Mutations in a minibinder against a Coat F domain-containing protein

The target is a Coat F domain-containing protein from Bacillales.

Target sequence: MYPYYFYRVNNWGQVLTLLQQSLYAEQMVCSYTSELYHIPETQNLTGLNDMHRQLIPASYHRVTATGSAQRLVNGEQQQTIINTLSACINNAAQRDEAVDKGLQVMEENINAEYKGAVQTAMQWQEYAKAYLSQAKEAVQNMGMAVPDGSGQENGGASYE

Starting binder: VPKFARALRRYMRNQLSALEALLNGEITQAEFQRALKRAFRDVKEAIEDDDDFDFDFDFDFDF

Backbone model:
């Protein structure tokens, strides 16, 4: 955590770290739920494919956001990269709603002996969402912390 | 373990590996984007081959 605070001067290092933590938590969601494919009763798989289907775009948006944050950390502070980062964060958050619904369906239908695994995955999903939300807030705070950008009044600002 | 489940795990691993290579400076942004598009294409193809799986993949990539 603290080795990244010299990046807080531009704040993109914080965004990068939060996105990596969000992605790690999402990997744990995938790991804990993937083990459920080995149990024998089909009711235990209800919602699993649908939830995993949503993890594909949820993770793609997180990974793309992380790549965009790396560009910003490296000094490529172009508005198109910031726009891509913000869009990916928002798209991942939208997919997280569907992941949540899938996990809830799984938890409601799975046999009691496996409920703990689903509940653990749900906890990791809450972490993934919390880190993503913090990344979103950090990006928004960058807009408020930069006096030139969010107000669009920089006399000759780039409106291309 | 269904074909989809194996394809998903491979997809998750491949995109994370590409990201780690990017963050370590081992590949460029262009190489990273190509790796992501390849990983997604591979999982999409594997899903489309799975008769037990109805997939509506509705998000906008620039692939």
């Amino acid at each position: 955590m603290y080795p990244y605070y010299f990046y807080r001067v531009n704040n993109w290092g914080q965004v990068l770290t939060l996105l990596q933590q969000s992605l790690y938590a999402e990997q744990m969601v995938c790991s804990y739920t993937s083990e459920l494919y080995h149990i024998p009763e089909t009711q235990n798989l209800t919602g699993l494919n649908d939830m995993h289907r949503q993890l594909i775009p949820a993770s793609y948006h997180r990974v793309t956001a992380t790549g965009s944050a790396q560009r910003l950390v490296n000094g490529e502070q172009q508005q198109t990269i910031i726009n891509t980062l913000s869009a990916c964060i928002n798209n991942a958050a939208q997919r997280d709603e569907a992941v949540d619904k899938g996990l809830q369906v799984m938890e409601e239908n799975i046999n009691a002996e496996y409920k703990g695994a689903v509940q653990t995955a749900m906890q990791w999903q809450e972490y993934a969402k919390a880190y993503l939300s913090q990344a979103k807030e950090a990006v928004q705070n960058m807009g408020m912390a930069v006096p030139d950008g969010s107000g669009q009044e920089n006399g000759g600002a780039s409106y291309e | 373990v269904p074909k989809f489940a194996r394809a998903l795990r491979r997809y998750m691993r491949n995109q994370l590996s590409a990201l780690e290579a990017l963050l370590n400076g081992e590949i460029t942004q262009a190489e990273f984007q190509r790796a992501l598009k390849r990983a997604f294409r591979d999982v999409k193809e594997a899903i489309e081959d799975d008769d037990d799986f109805d997939f509506d993949f509705d998000f906008d990539f620039d692939f």

Nothing here is measured in an assay; all structures and effects on binding are computed predictions.

1. As a result of mutating the binder's Phe4 to Leu and Phe61 to Tyr, predicted affinity is neither gained nor lost. In the first helix, Leu4 keeps target Asn49 and Arg53 but gives up His52 and Ile56. In the tail, Tyr61 leaves target Tyr60 for a patch around His61 and hydrogen-bonds to Asn91. The changes may offset each other, and the starting design remains the current lead.

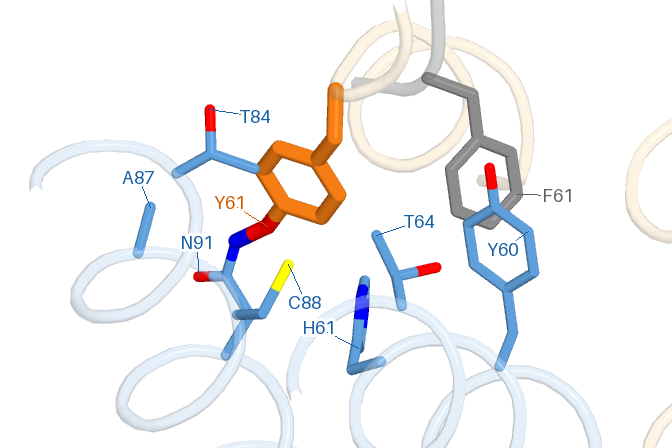
Phe61 to Tyr near target Tyr60, His61 and Asn91, with the old binder overlaid on the new pose, the old side chain gray, the new one orange and target residues blue. Here and below, any dashes link polar atoms that lie close in one sampled model; the text goes by what most predictions agree on, which may be fewer bonds.

2. Once Gln29 to Trp and Phe55 to Leu are introduced, the design is predicted to bind more tightly. In the second helix, Gln29 hydrogen-bonds to the backbone of target Gly67, whereas Trp29 lies against Gly67, Ser68 and Arg71. Glycine's lack of a side chain plausibly leaves room for the broad ring. Tail residue 55 loses target Ile56 and only grazes Arg53, so Trp29 is the likelier contributor, though neither mutation is tested alone. This mutant becomes the current lead.

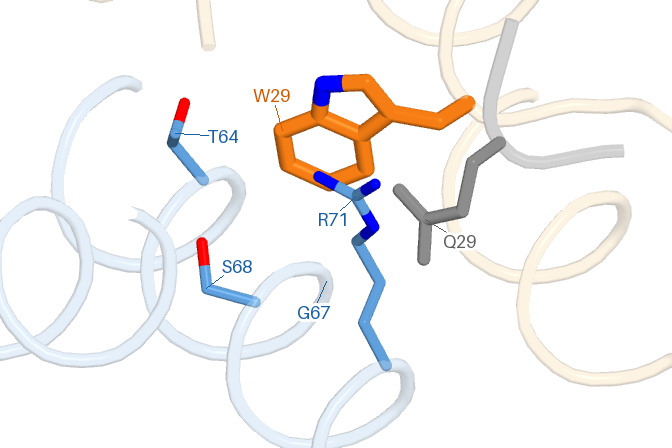
Gln29 to Trp beside target Gly67, Ser68 and Arg71.

3. With Leu22 to Tyr and Phe32 to Leu, affinity will probably stay put. Tyr22, in the first helix, keeps target Gly67 and adds Gln70, while the smaller Leu32, in the second, loses target Val63. One contact may pay for the other, and neither mutation is kept.

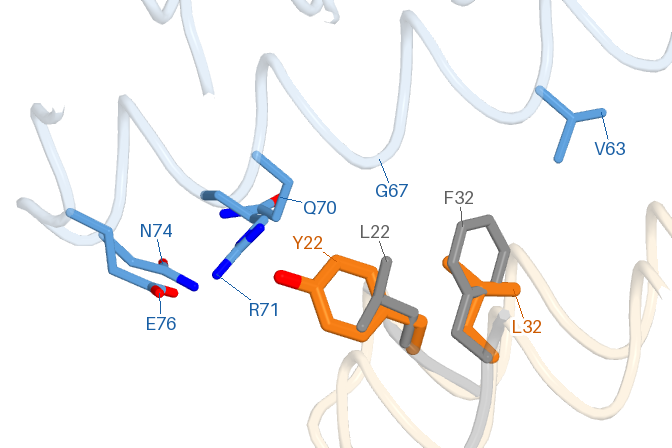
Leu22 to Tyr and Phe32 to Leu near target Val63, Gly67 and Gln70.

4. As a result of Leu55 to Asp and Phe57 to Trp, computed affinity is essentially unchanged. Asp55 has no lasting partner, but the leucine had little contact to lose. Trp57 trades target Tyr60 for Arg53, Ile56 and Pro57, with a hydrogen bond to the Arg53 backbone. The rearranged tail brings no evident benefit, and the current lead stands.

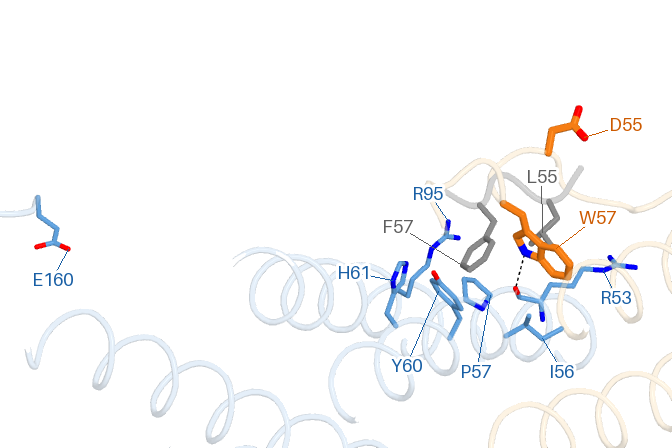
Leu55 to Asp and Phe57 to Trp near target Arg53, Ile56, Pro57 and Tyr60.

5. Once Met12 to Arg and Trp29 to Gln are introduced, the modelled binder becomes weaker. Met12, in the first helix, rests against target Cys30, Leu55 and Ser59. Arg12 keeps only Cys30 of these, touching Ser31 and forming a salt bridge with Glu35, and the pose shifts. The ion pair may be a poor substitute for nonpolar packing, but removing the tryptophan could also explain the loss. The mutant is dropped.

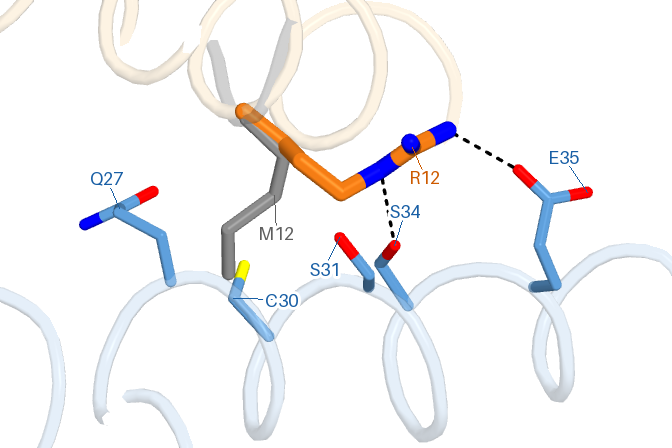
Met12 to Arg near target Cys30, Ser31 and Glu35, with the old binder overlaid on the new pose.

6. In the event of Phe40 to Val and Asp58 to Asn, affinity will probably hold steady. Residue 40, in the second helix, moves from target Ile56 to Tyr60, apparently exchanging one hydrophobic contact for another. Tail residue 58 loses only a faint touch on target Arg95. Neither mutation is carried forward.

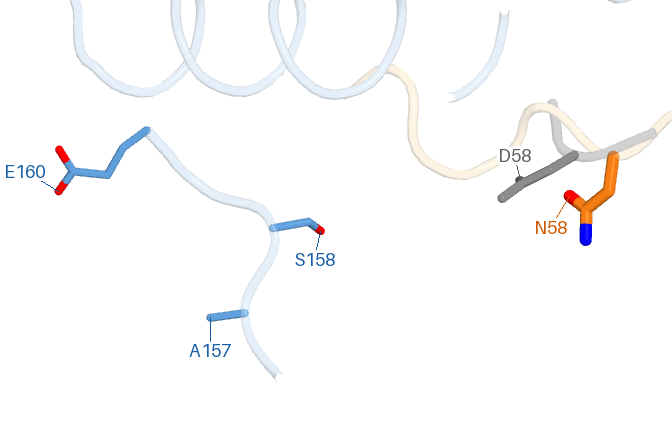
Asp58 to Asn with target Ala157, Ser158 and Glu160.

7. As a result of Leu8 to Lys and Phe53 to Tyr, affinity is predicted to fall. Leu8, in the first helix, sits against target Cys30, His52 and Ile56; lysine keeps the first two but swaps Ile56 for target Leu55. The binder's N-terminus also loses target Tyr37 and His38. Since Tyr53 still meets target Arg53, a charge in a largely nonpolar site is the likelier cause. The current lead is retained.

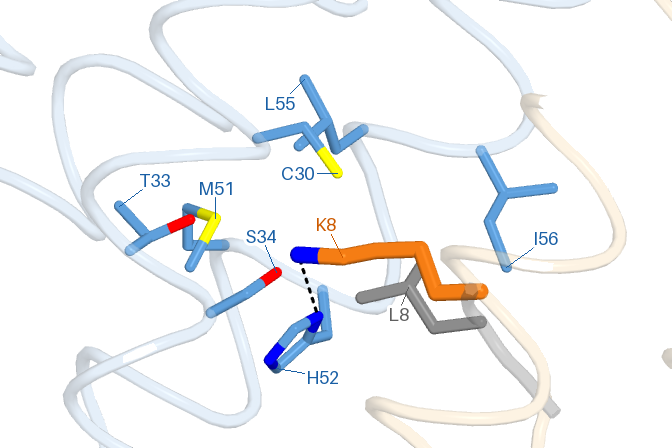
Leu8 to Lys among target Cys30, His52, Leu55 and Ile56.

8. Once Gln15 to Arg and Phe59 to Asp are introduced, weaker binding is expected. Gln15, in the first helix, hydrogen-bonds to target Ser59 and touches Val63. Arginine preserves both interactions and adds a salt bridge to target Glu26 and a hydrogen bond to Gln27. However, Asp59 loses target Tyr60, and the binder's N-terminal contacts loosen. The longer arginine may disturb the seating of the helix, and the mutant is set aside.

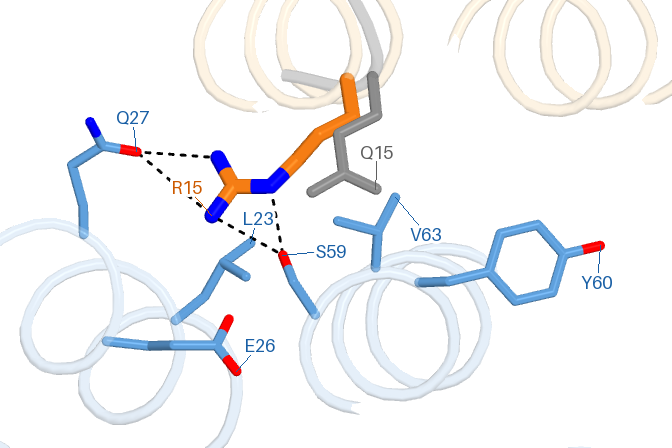
Gln15 to Arg near target Glu26, Gln27, Ser59 and Val63.

9. With Phe61 to Tyr and Phe63 to Asp, affinity will probably stay where it is. Tyr61 spreads over more of the target and hydrogen-bonds to its His61 and Asn91. Asp63 exchanges contact with target Thr84 for a salt bridge to Arg71. The cost of ordering a flexible tail may cancel these additions, and the current lead is unchanged.

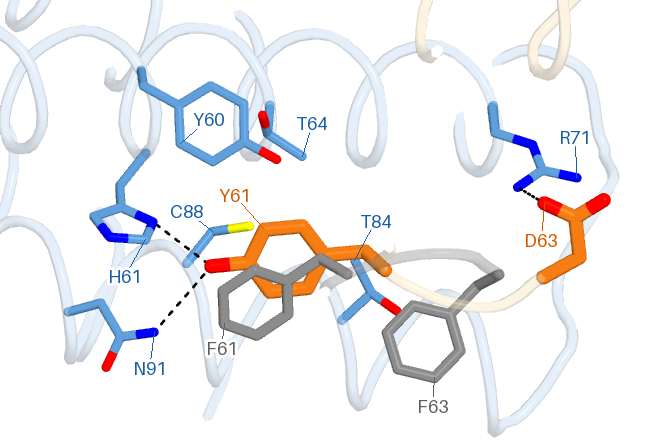
Phe61 to Tyr and Phe63 to Asp near target His61, Arg71, Thr84 and Asn91.

10. As a result of Leu36 to Met and Asp50 to Gly, modelled affinity is neither gained nor lost. In the second helix, methionine covers target Tyr60 and Val63 just as leucine does. In the tail, Gly50 gives up a salt bridge with target Arg53, which suggests that this pair is dispensable. Neither mutation is adopted.

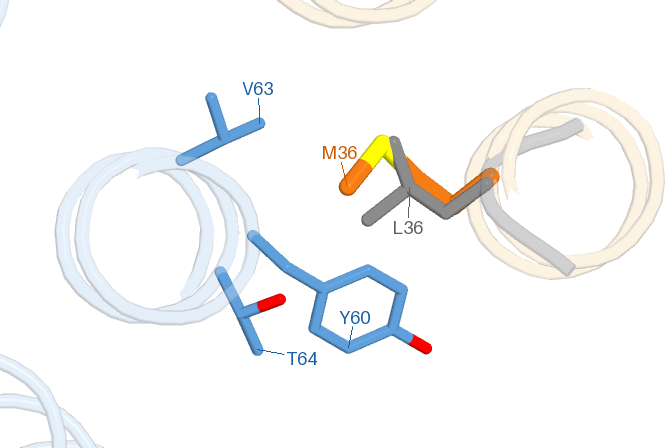
Leu36 to Met beside target Tyr60, Val63 and Thr64.

11. Once Leu55 to Met and Phe61 to Tyr are introduced, the binder is predicted to be neither tighter nor weaker. Residue 55 still only brushes target Arg53. Tyr61 adds target Tyr60 to its His61 contact, this time without hydrogen bonds. Such variable contacts suggest a loosely held tail, and the current lead stays.

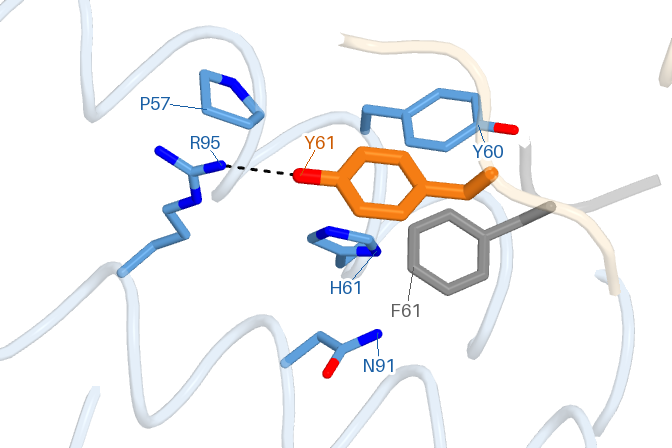
Phe61 to Tyr near target Tyr60 and His61, with the old binder overlaid on the new pose.

12. In the event of Leu8 to Ser and Asp60 to Val, affinity will probably decrease. Ser8 hydrogen-bonds to target His52 but loses the leucine's packing against Cys30 and Ile56. Tail residue 60 has no stable contact in either form. Together with the lysine mutant, this points to a need for nonpolar bulk at position 8. The mutant is discarded.

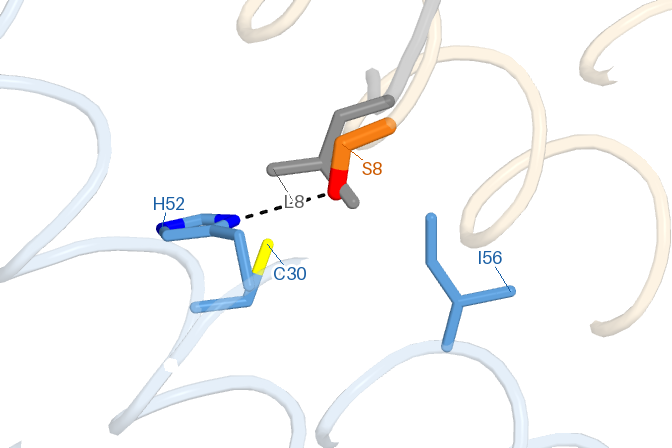
Leu8 to Ser with target Cys30, His52 and Ile56.

13. As a result of Gln15 to Tyr and Phe63 to Tyr, a great deal of predicted affinity is lost. Tyr15 keeps the hydrogen bond to target Ser59, adds one to Gln27 and reaches Leu23, while residue 63 stays on target Thr84. The contacts do not explain so large a drop, although the arginine mutant also hints that position 15 tolerates bulk poorly. Neither mutation is kept.

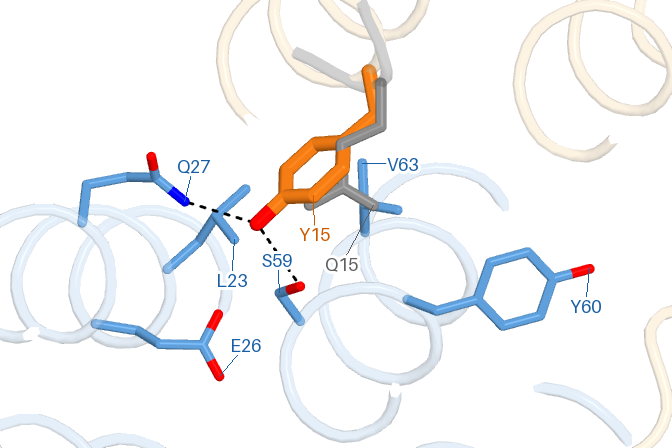
Gln15 to Tyr near target Leu23, Gln27, Ser59 and Val63.

14. Once Tyr11 to Asn and Leu19 to Tyr are introduced in the first helix, computed binding becomes far weaker. Asn11 no longer reaches target Ile56. Tyr19 leaves target Val63, keeps Thr66 and hydrogen-bonds to Gln20 and Gln70. Both mutations remove a hydrophobic contact, so either could be responsible, and the current lead stands.

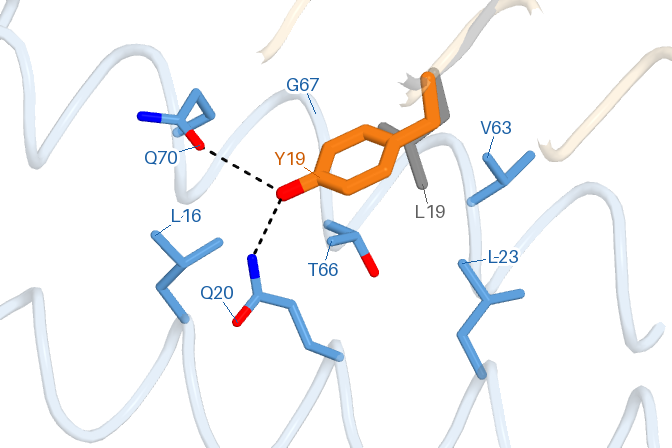
Leu19 to Tyr among target Gln20, Val63, Thr66 and Gln70.

15. With Phe4 to Tyr and Ile47 to Phe, affinity will probably increase. Ile47, in the second helix, only skims target Arg53 and Ile56. Phe47 presses against both, along with Asn49 and His52, and its backbone hydrogen-bonds to Arg53. Residue 4 vacates that same patch, keeping target Tyr37, as the pose shifts and binder Val1 forms a backbone hydrogen bond with Tyr37. Two rings now share a surface previously covered by one, which may explain the gain. Both mutations enter the current lead.

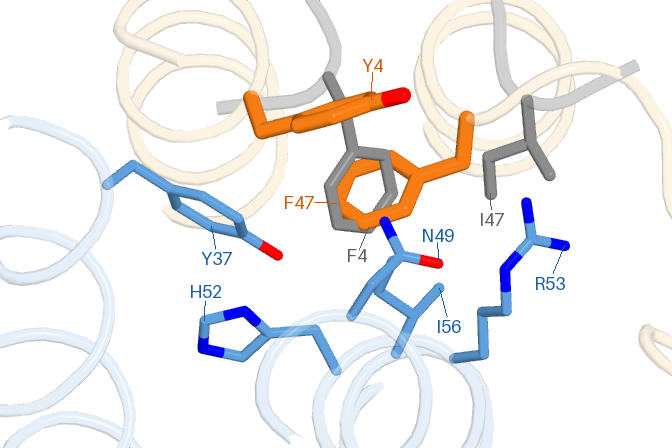
Phe4 to Tyr and Ile47 to Phe with target Tyr37, Asn49, His52, Arg53 and Ile56.

16. As a result of Met12 to Val and Leu55 to Phe, predicted affinity falls sharply. Val12 keeps target Cys30 but, like the earlier arginine, loses Ser59 and meets Ser31 in a shifted pose. Phe55 moves from target Tyr60 to Arg53, Ile56 and Pro57. Short, branched valine probably lacks methionine's reach and suits a helix less well, though the tail may contribute. The mutant is not carried forward.

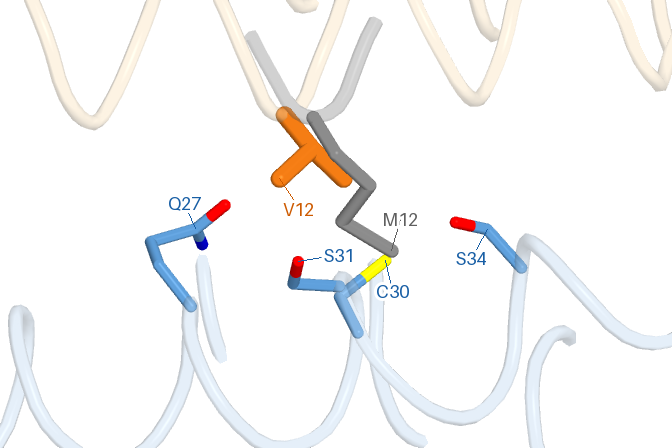
Met12 to Val near target Cys30 and Ser31, with the old binder overlaid on the new pose.

17. Once Lys37 to Glu and Phe40 to Tyr are introduced in the second helix, binding is expected to be about as tight as before. Residue 37 scarcely meets target Tyr60 with either charge. Tyr40 loses target Pro57 and Tyr60 but holds Ile56, while binder Phe57 picks up Tyr60, perhaps compensating. The current lead is unchanged.

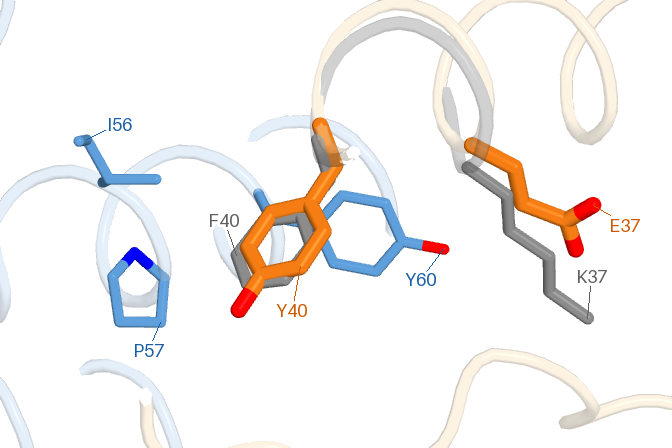
Lys37 to Glu and Phe40 to Tyr near target Ile56, Pro57 and Tyr60.

The best design by prediction is mutant 15, whose interface is modelled with confidence. It carries Phe4 to Tyr, Gln29 to Trp, Ile47 to Phe and Phe55 to Leu.

Final binder: VPKYARALRRYMRNQLSALEALLNGEITWAEFQRALKRAFRDVKEAFEDDDDFDLDFDFDFDF

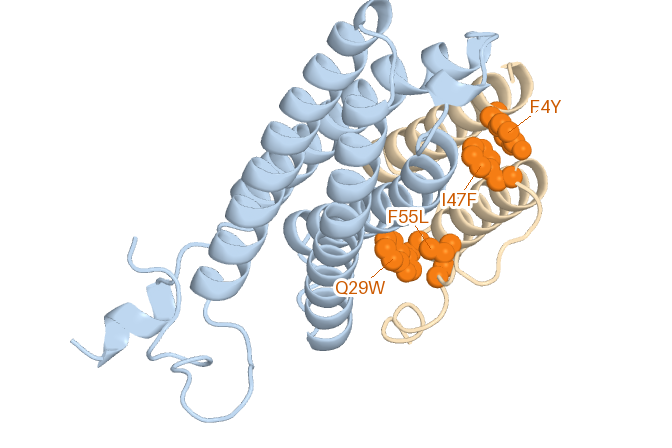
The final complex, with the target pale blue, the binder pale orange and side chains that differ from the start as orange spheres.

The predictions favor a largely nonpolar first helix, with Leu8 and Met12 around target Cys30, Tyr11 on target Ile56, Leu19 on target Val63, and a modestly sized Gln15 hydrogen-bonding to target Ser59. They also favor aromatic rings at both ends of the second helix: Trp29 over target Gly67, and Phe47 against target His52 and Ile56, accompanied by the first helix's Tyr4 on target Tyr37. Because the mutations come in pairs, each individual preference is an inference.

The changes to avoid appear to be charged or small side chains at binder positions 8 and 12, larger ones at 15, and the combination of Asn11 with Tyr19, even when they bring new hydrogen bonds or salt bridges. The middle of the second helix and much of the tail seem tolerant, but extra contacts there offer little predicted gain.